Q: What are the starting sequences?

A: The target is a PadR family transcriptional regulator from an unclassified Phenylobacterium, possibly just one domain: MPEAIEIQLKKGALELCVLALLSHQDSYAYEIASRLADAIGMGEGTIYPLMRRLQGDGLVETYLVESPSGPPRKYYRLSESGRKTFEGQKDAWTSFSGAVDQIVFGGAE

The binder is a nanobody, numbered sequentially along its chain: QVQLQESGGGLVQAGGSLRLSCAASGNILKDDDMGWYRQAPGKEREFVAAISDGGKTKYADSVKGRFTISRDNAKNTVYLQMNSLKPEDTAVYYCASYERGYWGQGTQVTVSS

A model of the two together, with the target as the first chain:
């Protein structure tokens, strides 16, 4: 029960987290999945479909990087539209999370 | 650890056909862009074909019209159907994951004249 509730809360912020990571540096999907697993416990089975949706929505672009020891690896970067969406989502999250905190913890003083 | 396993290679006469399979451990292929590469003795590994997670395909000029890449996400498998084989198609064929950046172990294809 608590684990299922925690997962639903994390999914609500997942796109914002991915866009935030890409706002700092271009990356490949496994690295993004690893960082989100470490930070918020989301597994890679959720990240790969999200990356496909972000690409289909035009929020990220992809390119291949040659590797000396393996096949070319697919990297992601924010598009111009993706950067604007990230900034809007960050602002919306700040307002939403503040409102939720006021309701959940308000009047406890 | 995720591994890619190629199979279906072998000896075939020129003009013949083979179908290669690439199976992955886990359920990761359904969201991955996948490719086939090949390496002949004394040569560098070269691109053969690619397929996106949505099914869009791309081919090297040397195999267009003869080879077909496909995927079956329910079986977590990518295929390479090779028709009208030529001696110059002789190579070790490798499956590749672009999202994860690694090769399979390879399967030998030998086309005799």
């Amino acid at each position: 029960m608590p684990e299922a509730i925690e997962i639903q809360l994390k999914k609500g912020a997942l796109e914002l987290c991915v866009l935030a990571l890409l706002s700092h540096q271009d990356s490949y999907a496994y690295e993004i999945a690893s960082r989100l697993a470490d930070a918020i416990g989301m597994g890679e089975g959720t990240i790969y479909p999200l990356m496909r949706r972000l690409q289909g929505d035009g929020l990220v672009e992809t390119y291949l990087v040659e590797s000396p020891s393996g096949p070319p690896r697919k990297y992601y970067r924010l598009s111009e539209s993706g950067r604007k969406t990230f900034e809007g989502q960050k602002d919306a999250w700040t307002s939403f999370s503040g409102a939720v905190d006021q309701i959940v913890f308000g009047g406890a003083e | 650890q995720v591994q890619l396993q190629e199979s279906g290679g072998g000896l075939v006469q020129a003009g013949g056909s083979l179908r290669l399979s690439c199976a992955a451990s886990g359920n990761i292929l359904k969201d991955d862009d996948m490719g086939w590469y090949r390496q002949a003795p004394g040569k560098e590994r070269e691109f053969v074909a690619a397929i996106s997670d949505g099914g869009k395909t791309k081919y090297a000029d040397s195999v267009k019209g003869r080879f077909t890449i496909s995927r079956d996400n329910a079986k977590n498998t990518v295929y390479l159907q090779m028709n009208s084989l030529k001696p110059e198609d002789t190579a070790v064929y490798y499956c590749a994951s672009y999202e994860r950046g690694y090769w399979g172990q390879g399967t030998q294809v030998t086309v005799s004249s």

All structures and binding effects here are computed predictions, not laboratory measurements.

Q: Where does the nanobody sit?

A: It spans the target's helical Tyr48, Pro49 and Arg52, a loop from Gly70 to Pro72, and strand residues Lys74 and Tyr76. The binder's Asp33 (CDR1), Asp53 (CDR2) and Glu99 (CDR3) form salt bridges, while its Tyr98 (CDR3) pairs backbone to backbone with target Lys74. This design is the first reference, and each variant modifies the current reference.

Q: What comes of the binder substitutions Asp31 to Glu in CDR1 and Asp53 to Val in CDR2?

A: Together they are predicted to be harmless, and the reference stays. Glu31 still touches target Tyr48 and Pro49 but loses the backbone hydrogen bond to target Arg52. Val53 rests against that arginine without a salt bridge, so the bridge seems dispensable here.

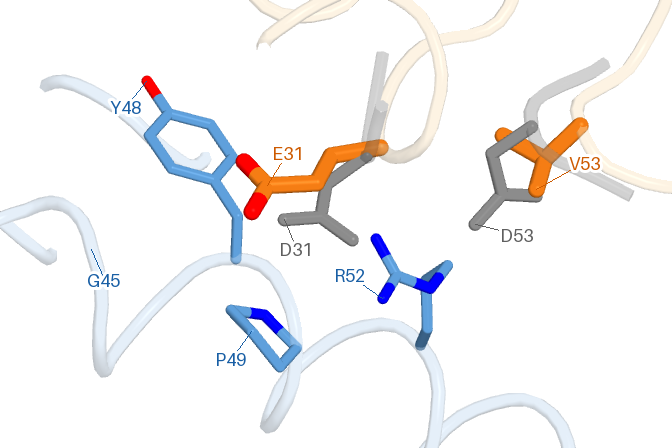
Asp31 to Glu and Asp53 to Val near target Tyr48, Pro49 and Arg52, with old side chains gray, new ones orange and target residues blue. Dashes in these pictures mark polar contacts in a single prediction; the text goes by what most predictions agree on, which may be fewer bonds.

Q: And Ser97 to Met, Tyr98 to Phe and Arg100 to Ser, all in CDR3?

A: Predicted affinity falls sharply. In the reference, these positions graze target Pro71, cover Pro72 and lean on Tyr48, respectively. The variant has no reliable pose, so the cause is unclear.

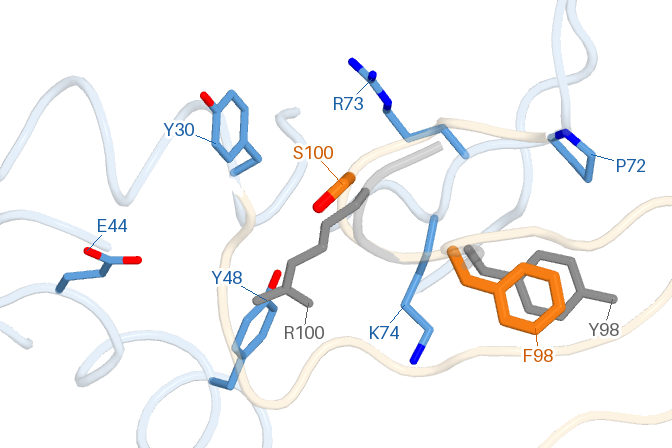
Tyr98 to Phe and Arg100 to Ser near target Tyr48 and Pro72.

Q: What about Ala96 to Glu, Glu99 to Ser and Arg100 to Lys in CDR3?

A: The variant ranks far lower, with no dependable pose. Possibly a charge fits poorly where Ala96 meets target Pro71, or serine is too short to replace Glu99's contacts with target Tyr48, Arg52, Lys74 and Tyr76.

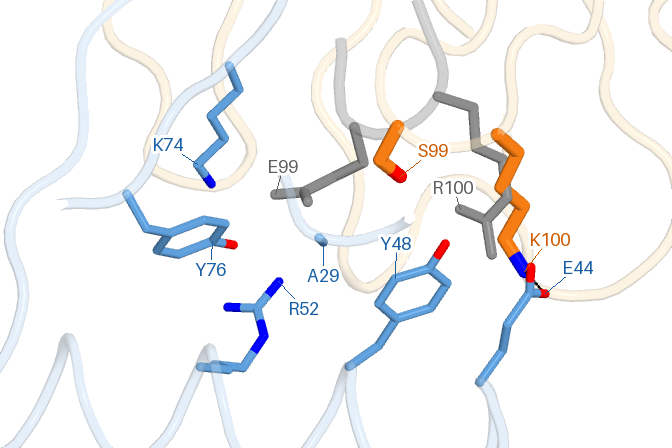
Glu99 to Ser and Arg100 to Lys near target Tyr48, Arg52 and Lys74.

Q: Tyr98 to Trp with Gly101 to Ser, also in CDR3?

A: It scores below the reference, and its placement is uncertain. Both residues grow, perhaps crowding the target around Pro71 and Pro72.

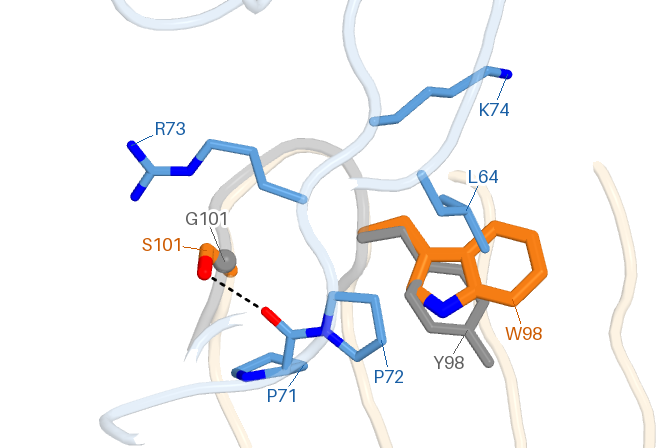
Tyr98 to Trp and Gly101 to Ser near target Pro71, Pro72 and Arg73.

Q: How do Asp32 to Leu in CDR1 and Glu99 to Gln fare?

A: Predicted affinity rises, making this the reference. Asp32 has no steady contact, whereas Leu32 lies against target Tyr48, as binder Ile28 now does. Gln99 gives up the salt bridges to target Arg52 and Lys74, keeps Tyr48, and gains contact with Ala29 and a backbone hydrogen bond with Tyr30. Binder Asp31 now bridges to Arg52. Covering the Tyr48 ring with nonpolar groups plausibly helps, though the substitutions' shares cannot be separated.

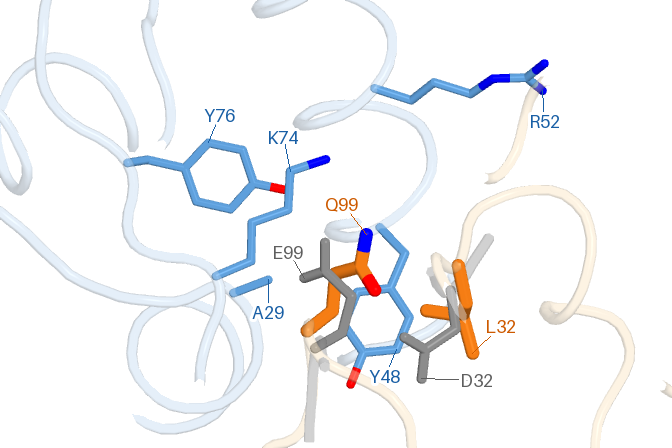
Glu99 to Gln and Asp32 to Leu near target Ala29, Tyr48 and Arg52.

Q: What if Tyr98 and Gly101 both become Asp?

A: That is predicted to be very harmful, and no convincing pose emerges. Tyr98 now covers target Leu64 and Pro72, a nonpolar surface that probably compensates poorly for burying a charge.

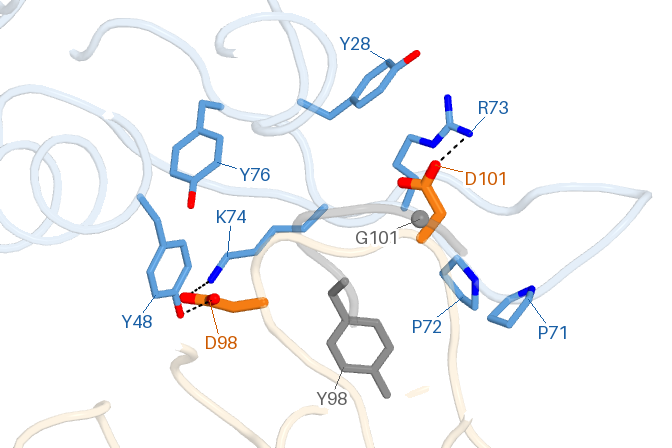
Tyr98 to Asp and Gly101 to Asp near target Pro71, Pro72 and Arg73.

Q: Asp53 to Ser with Gly101 to Leu?

A: The variant is predicted to bind more weakly. Ser53 trades the salt bridge with target Arg52 for a hydrogen bond. Leu101 reaches target Tyr28, Tyr30 and Arg73, but binder Tyr102 loses Tyr30, so the new bulk may displace a useful neighbor.

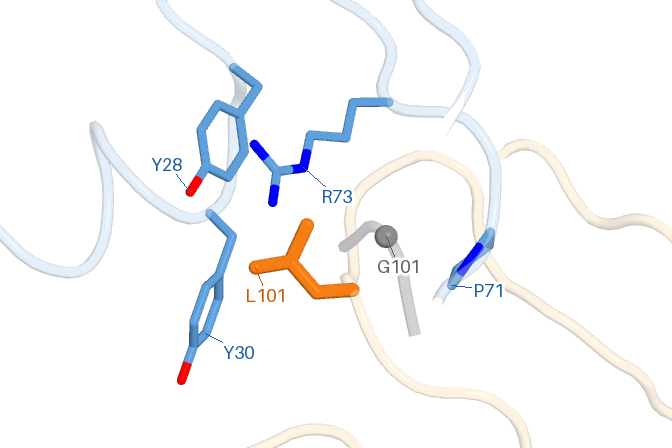
Gly101 to Leu near target Tyr28, Tyr30 and Arg73.

Q: And Tyr98 to Lys with Gly101 to Phe?

A: It ranks much lower and cannot be placed reliably. A charge beside target Leu64 and Pro72, or a ring where glycine skims the target loop, could be responsible.

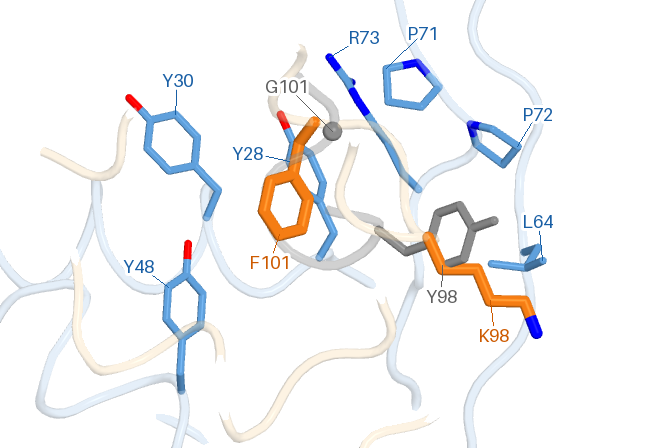
Tyr98 to Lys and Gly101 to Phe, overlaid on the earlier pose near target Leu64, Pro72 and Arg73.

Q: What happens with Ile28 to Ser in CDR1 and Arg100 to Lys?

A: Predicted affinity falls. Ser28 loses isoleucine's contact with target Tyr48. Lys100 keeps arginine's salt bridge to target Glu44 but leaves Tyr30, and binder Tyr98 slips off Leu64. The charge pair survives, so lost packing is the likelier cause.

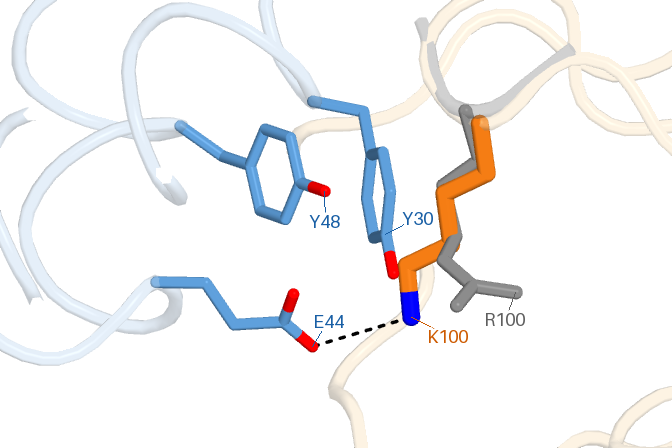
Arg100 to Lys near target Tyr30, Glu44 and Tyr48.

Q: Asp33 to Asn, Ser97 to Arg and Gly101 to Arg?

A: This scores far below the reference, without a trustworthy pose. It removes the charge that pairs with target Lys74 and adds long, positive side chains near target Pro71 and Arg73, any of which might hurt.

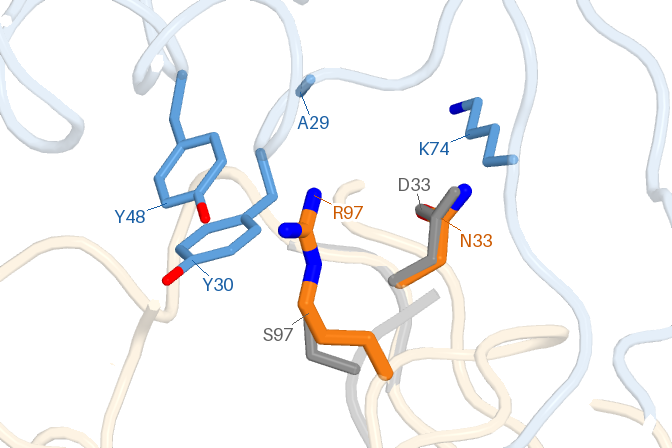
Asp33 to Asn and Ser97 to Arg, overlaid on the earlier pose near target Tyr48 and Lys74.

Q: How about Tyr98 to Phe with Arg100 to Ile?

A: The variant is predicted to bind more tightly and becomes the reference. Phe98 keeps target Leu64, Pro72 and the backbone bond with Lys74, so the hydroxyl appears unnecessary. Ile100 retains target Tyr48 while giving up Tyr30 and the Glu44 salt bridge, and binder Ile28 gains target Gly45. Less polar side chains may suit these surfaces, though the contacts do not clearly explain the gain.

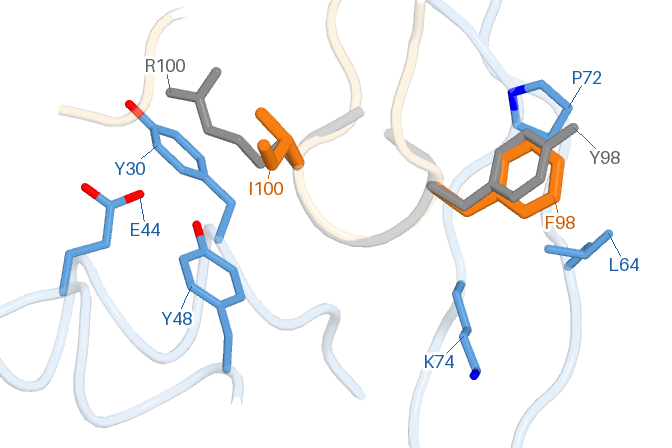
Tyr98 to Phe and Arg100 to Ile near target Tyr48, Leu64 and Pro72.

Q: What do Leu29 to Ile, Asp31 to Tyr and Met34 to Ile do in CDR1?

A: They are predicted to be helpful and are carried into a new reference. Positions 29 and 34 make no steady contact before or after. Tyr31 replaces the salt bridge to target Arg52 with packing across Tyr48, Pro49 and Arg52, a patch that plausibly suits a broad ring. Binder Lys30 gains a backbone hydrogen bond to Arg52, and Ile100 shifts from target Tyr48 to Tyr30. The isoleucines could contribute by shaping the loop.

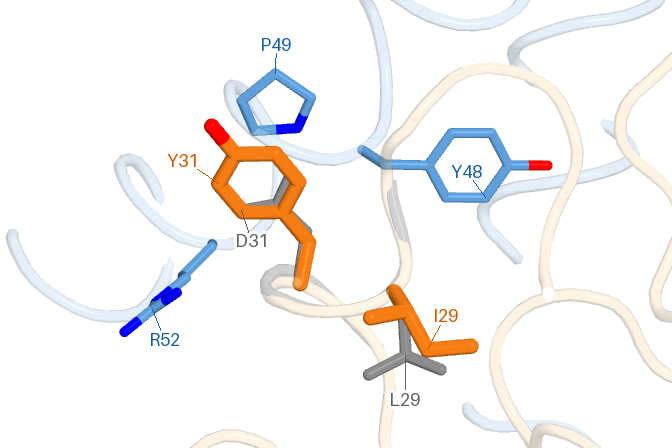
Asp31 to Tyr and Leu29 to Ile near target Tyr48, Pro49 and Arg52.

Q: Asp33 to Phe with Gly101 to Leu?

A: Predicted affinity falls steeply, and the pose becomes uncertain. Phenylalanine cannot form Asp33's salt bridge with target Lys74, and leucine may disturb the backbone hydrogen bond that Gly101 now makes to target Arg73.

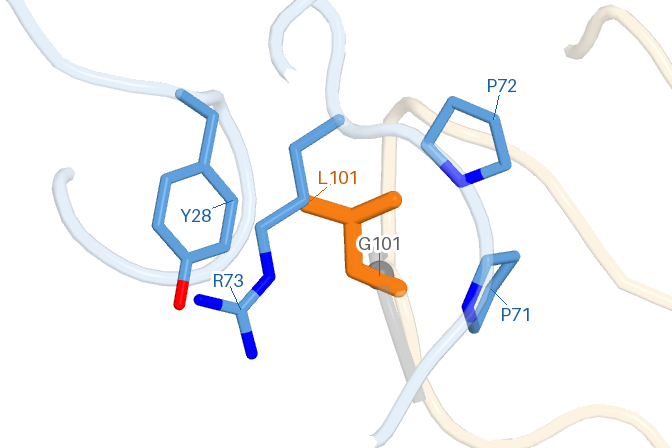
Gly101 to Leu, overlaid on the earlier pose near target Pro71 and Arg73.

Q: And Phe98 to Ser with Tyr102 to Ile in CDR3?

A: The variant ranks about level, leaving the reference in place. Ser98 loses target Leu64 and Pro72 but touches Arg73 and keeps the backbone bond with Lys74. Ile102 stays on target Tyr30 without tyrosine's hydrogen bond to Tyr28. Neither ring seems essential in this combination.

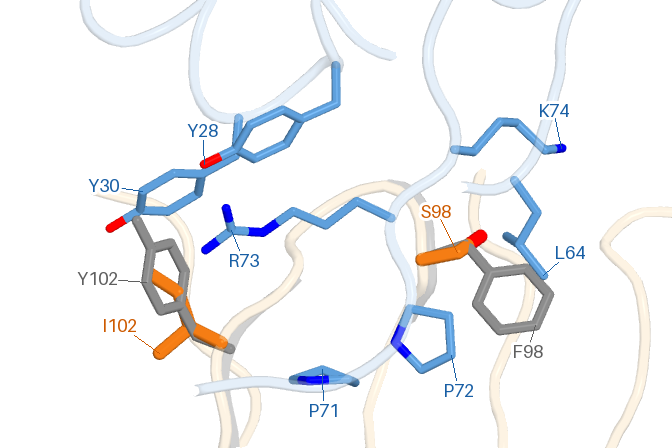
Phe98 to Ser and Tyr102 to Ile near target Tyr30, Pro72 and Lys74.

Q: What about Leu32 to Val and Ile100 to Tyr?

A: The pair is predicted to be harmful. Val32 still touches target Tyr48, and Tyr100 reaches both Tyr30 and Tyr48. However, the binder's framework residues Gln1 and Val2 lose contacts with target Tyr30, Glu44 and Tyr48, perhaps crowded out by the ring.

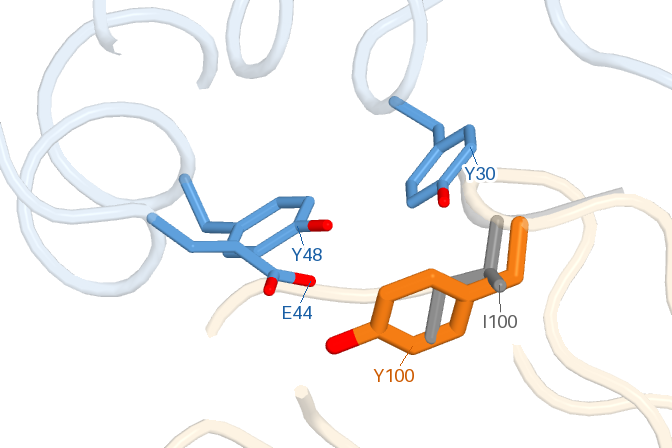
Ile100 to Tyr near target Tyr30, Glu44 and Tyr48.

Q: Ile28 to Val with Asp53 to Arg?

A: It ranks lower. The shorter Val28 no longer reaches target Tyr48. Arg53 hydrogen-bonds to target Gln55 but loses the Arg52 salt bridge and sits near Lys74, where repulsion is likely. Binder Lys30 also loses its bond to Arg52.

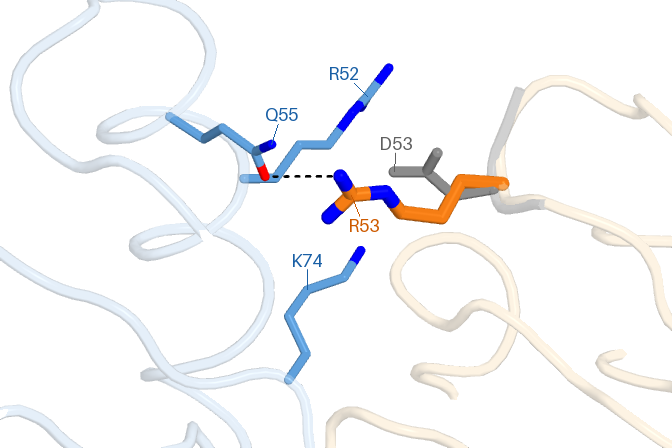
Asp53 to Arg near target Arg52, Gln55 and Lys74.

Q: How do Tyr31 to Arg and Phe98 to Pro fare?

A: Predicted affinity falls. Arg31 keeps target Tyr48 and Pro49, but both it and binder Lys30 lose Arg52. Pro98 keeps the backbone bond with target Lys74 while leaving Leu64 and Pro72. Serine loses similar contacts in a level variant, so suspicion falls on Arg31 or proline's rigidity.

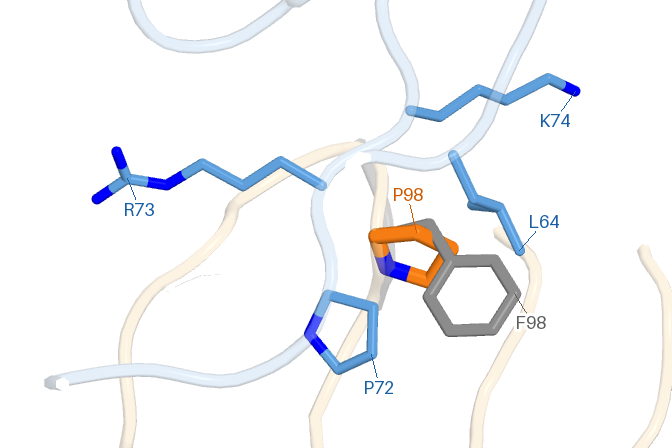
Phe98 to Pro near target Leu64, Pro72 and Lys74.

Q: Asp53 to Arg with Phe98 to Met?

A: This scores below the reference. Met98 preserves phenylalanine's contacts, whereas Arg53 brings positive charge close to target Arg52 and Lys74, and binder Lys30 and Tyr31 both lose Arg52. Repulsion is the likelier explanation.

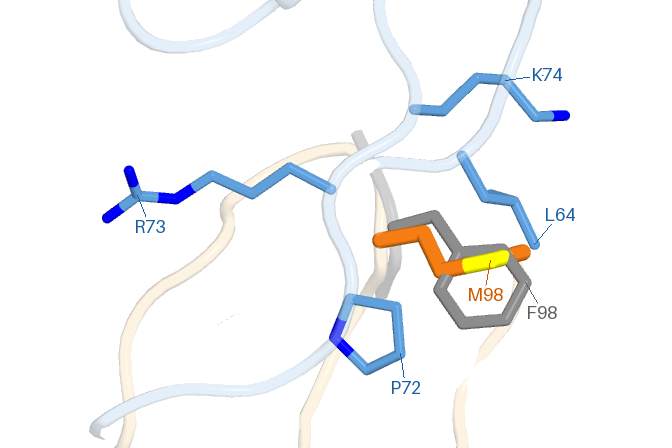
Phe98 to Met near target Leu64, Pro72 and Lys74.

Q: And Lys30 to Val with Tyr31 to Ile?

A: The variant is predicted to bind much more weakly. Neither new residue holds steady contact, so the backbone bond to target Arg52 and the ring's packing both disappear. CDR1 seems to shift, bringing binder Ile29 onto target Tyr48 and Leu32 onto Arg52, while binder Gln1 and Val2 lose contacts.

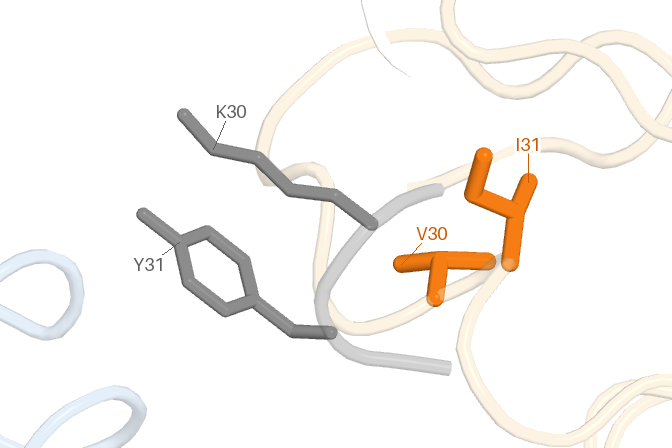
Tyr31 to Ile and Lys30 to Val, with the old binder overlaid on the new pose and no target residue close enough to draw.

Q: Which design ranks highest overall?

A: The one carrying Ile29, Tyr31, Leu32, Ile34, Phe98, Gln99 and Ile100. It ranks far above the start, with a moderately confident predicted interface: QVQLQESGGGLVQAGGSLRLSCAASGNIIKYLDIGWYRQAPGKEREFVAAISDGGKTKYADSVKGRFTISRDNAKNTVYLQMNSLKPEDTAVYYCASFQIGYWGQGTQVTVSS

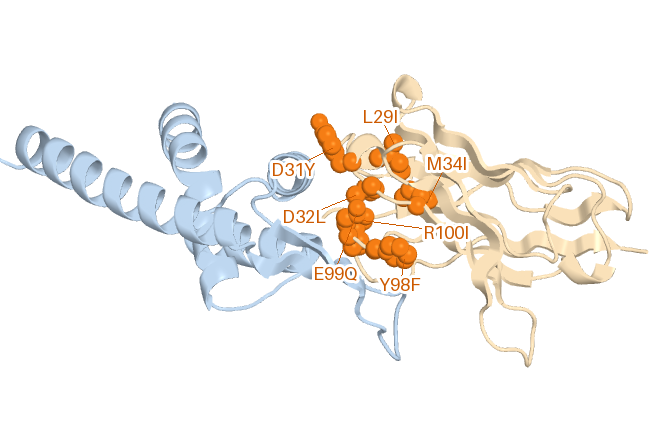
The final complex, with the target pale blue, the binder pale orange and side chains that differ from the start as orange spheres.

Q: What does this target want from a binder?

A: The predictions favor nonpolar cover around target Tyr48 from binder Ile28 and Leu32, with Tyr31 extending across Pro49 and Arg52. In CDR3, they favor neutral Gln99 and Ile100 beside target Tyr30, and backbone pairing between position 98 and target Lys74. Phenylalanine suits that position, though serine can be tolerated. Binder Asp33 and Asp53 complement target Lys74 and Arg52, although the Asp53 bridge can be spared in one variant.

They disfavor arginine at binder position 53, charge at 98, shortening Ile28, and replacing Lys30 and Tyr31 together with branched aliphatic residues. Every variant that replaces Gly101 ranks lower, so glycine is the safer choice there. Because substitutions always come in groups, each preference remains an inference.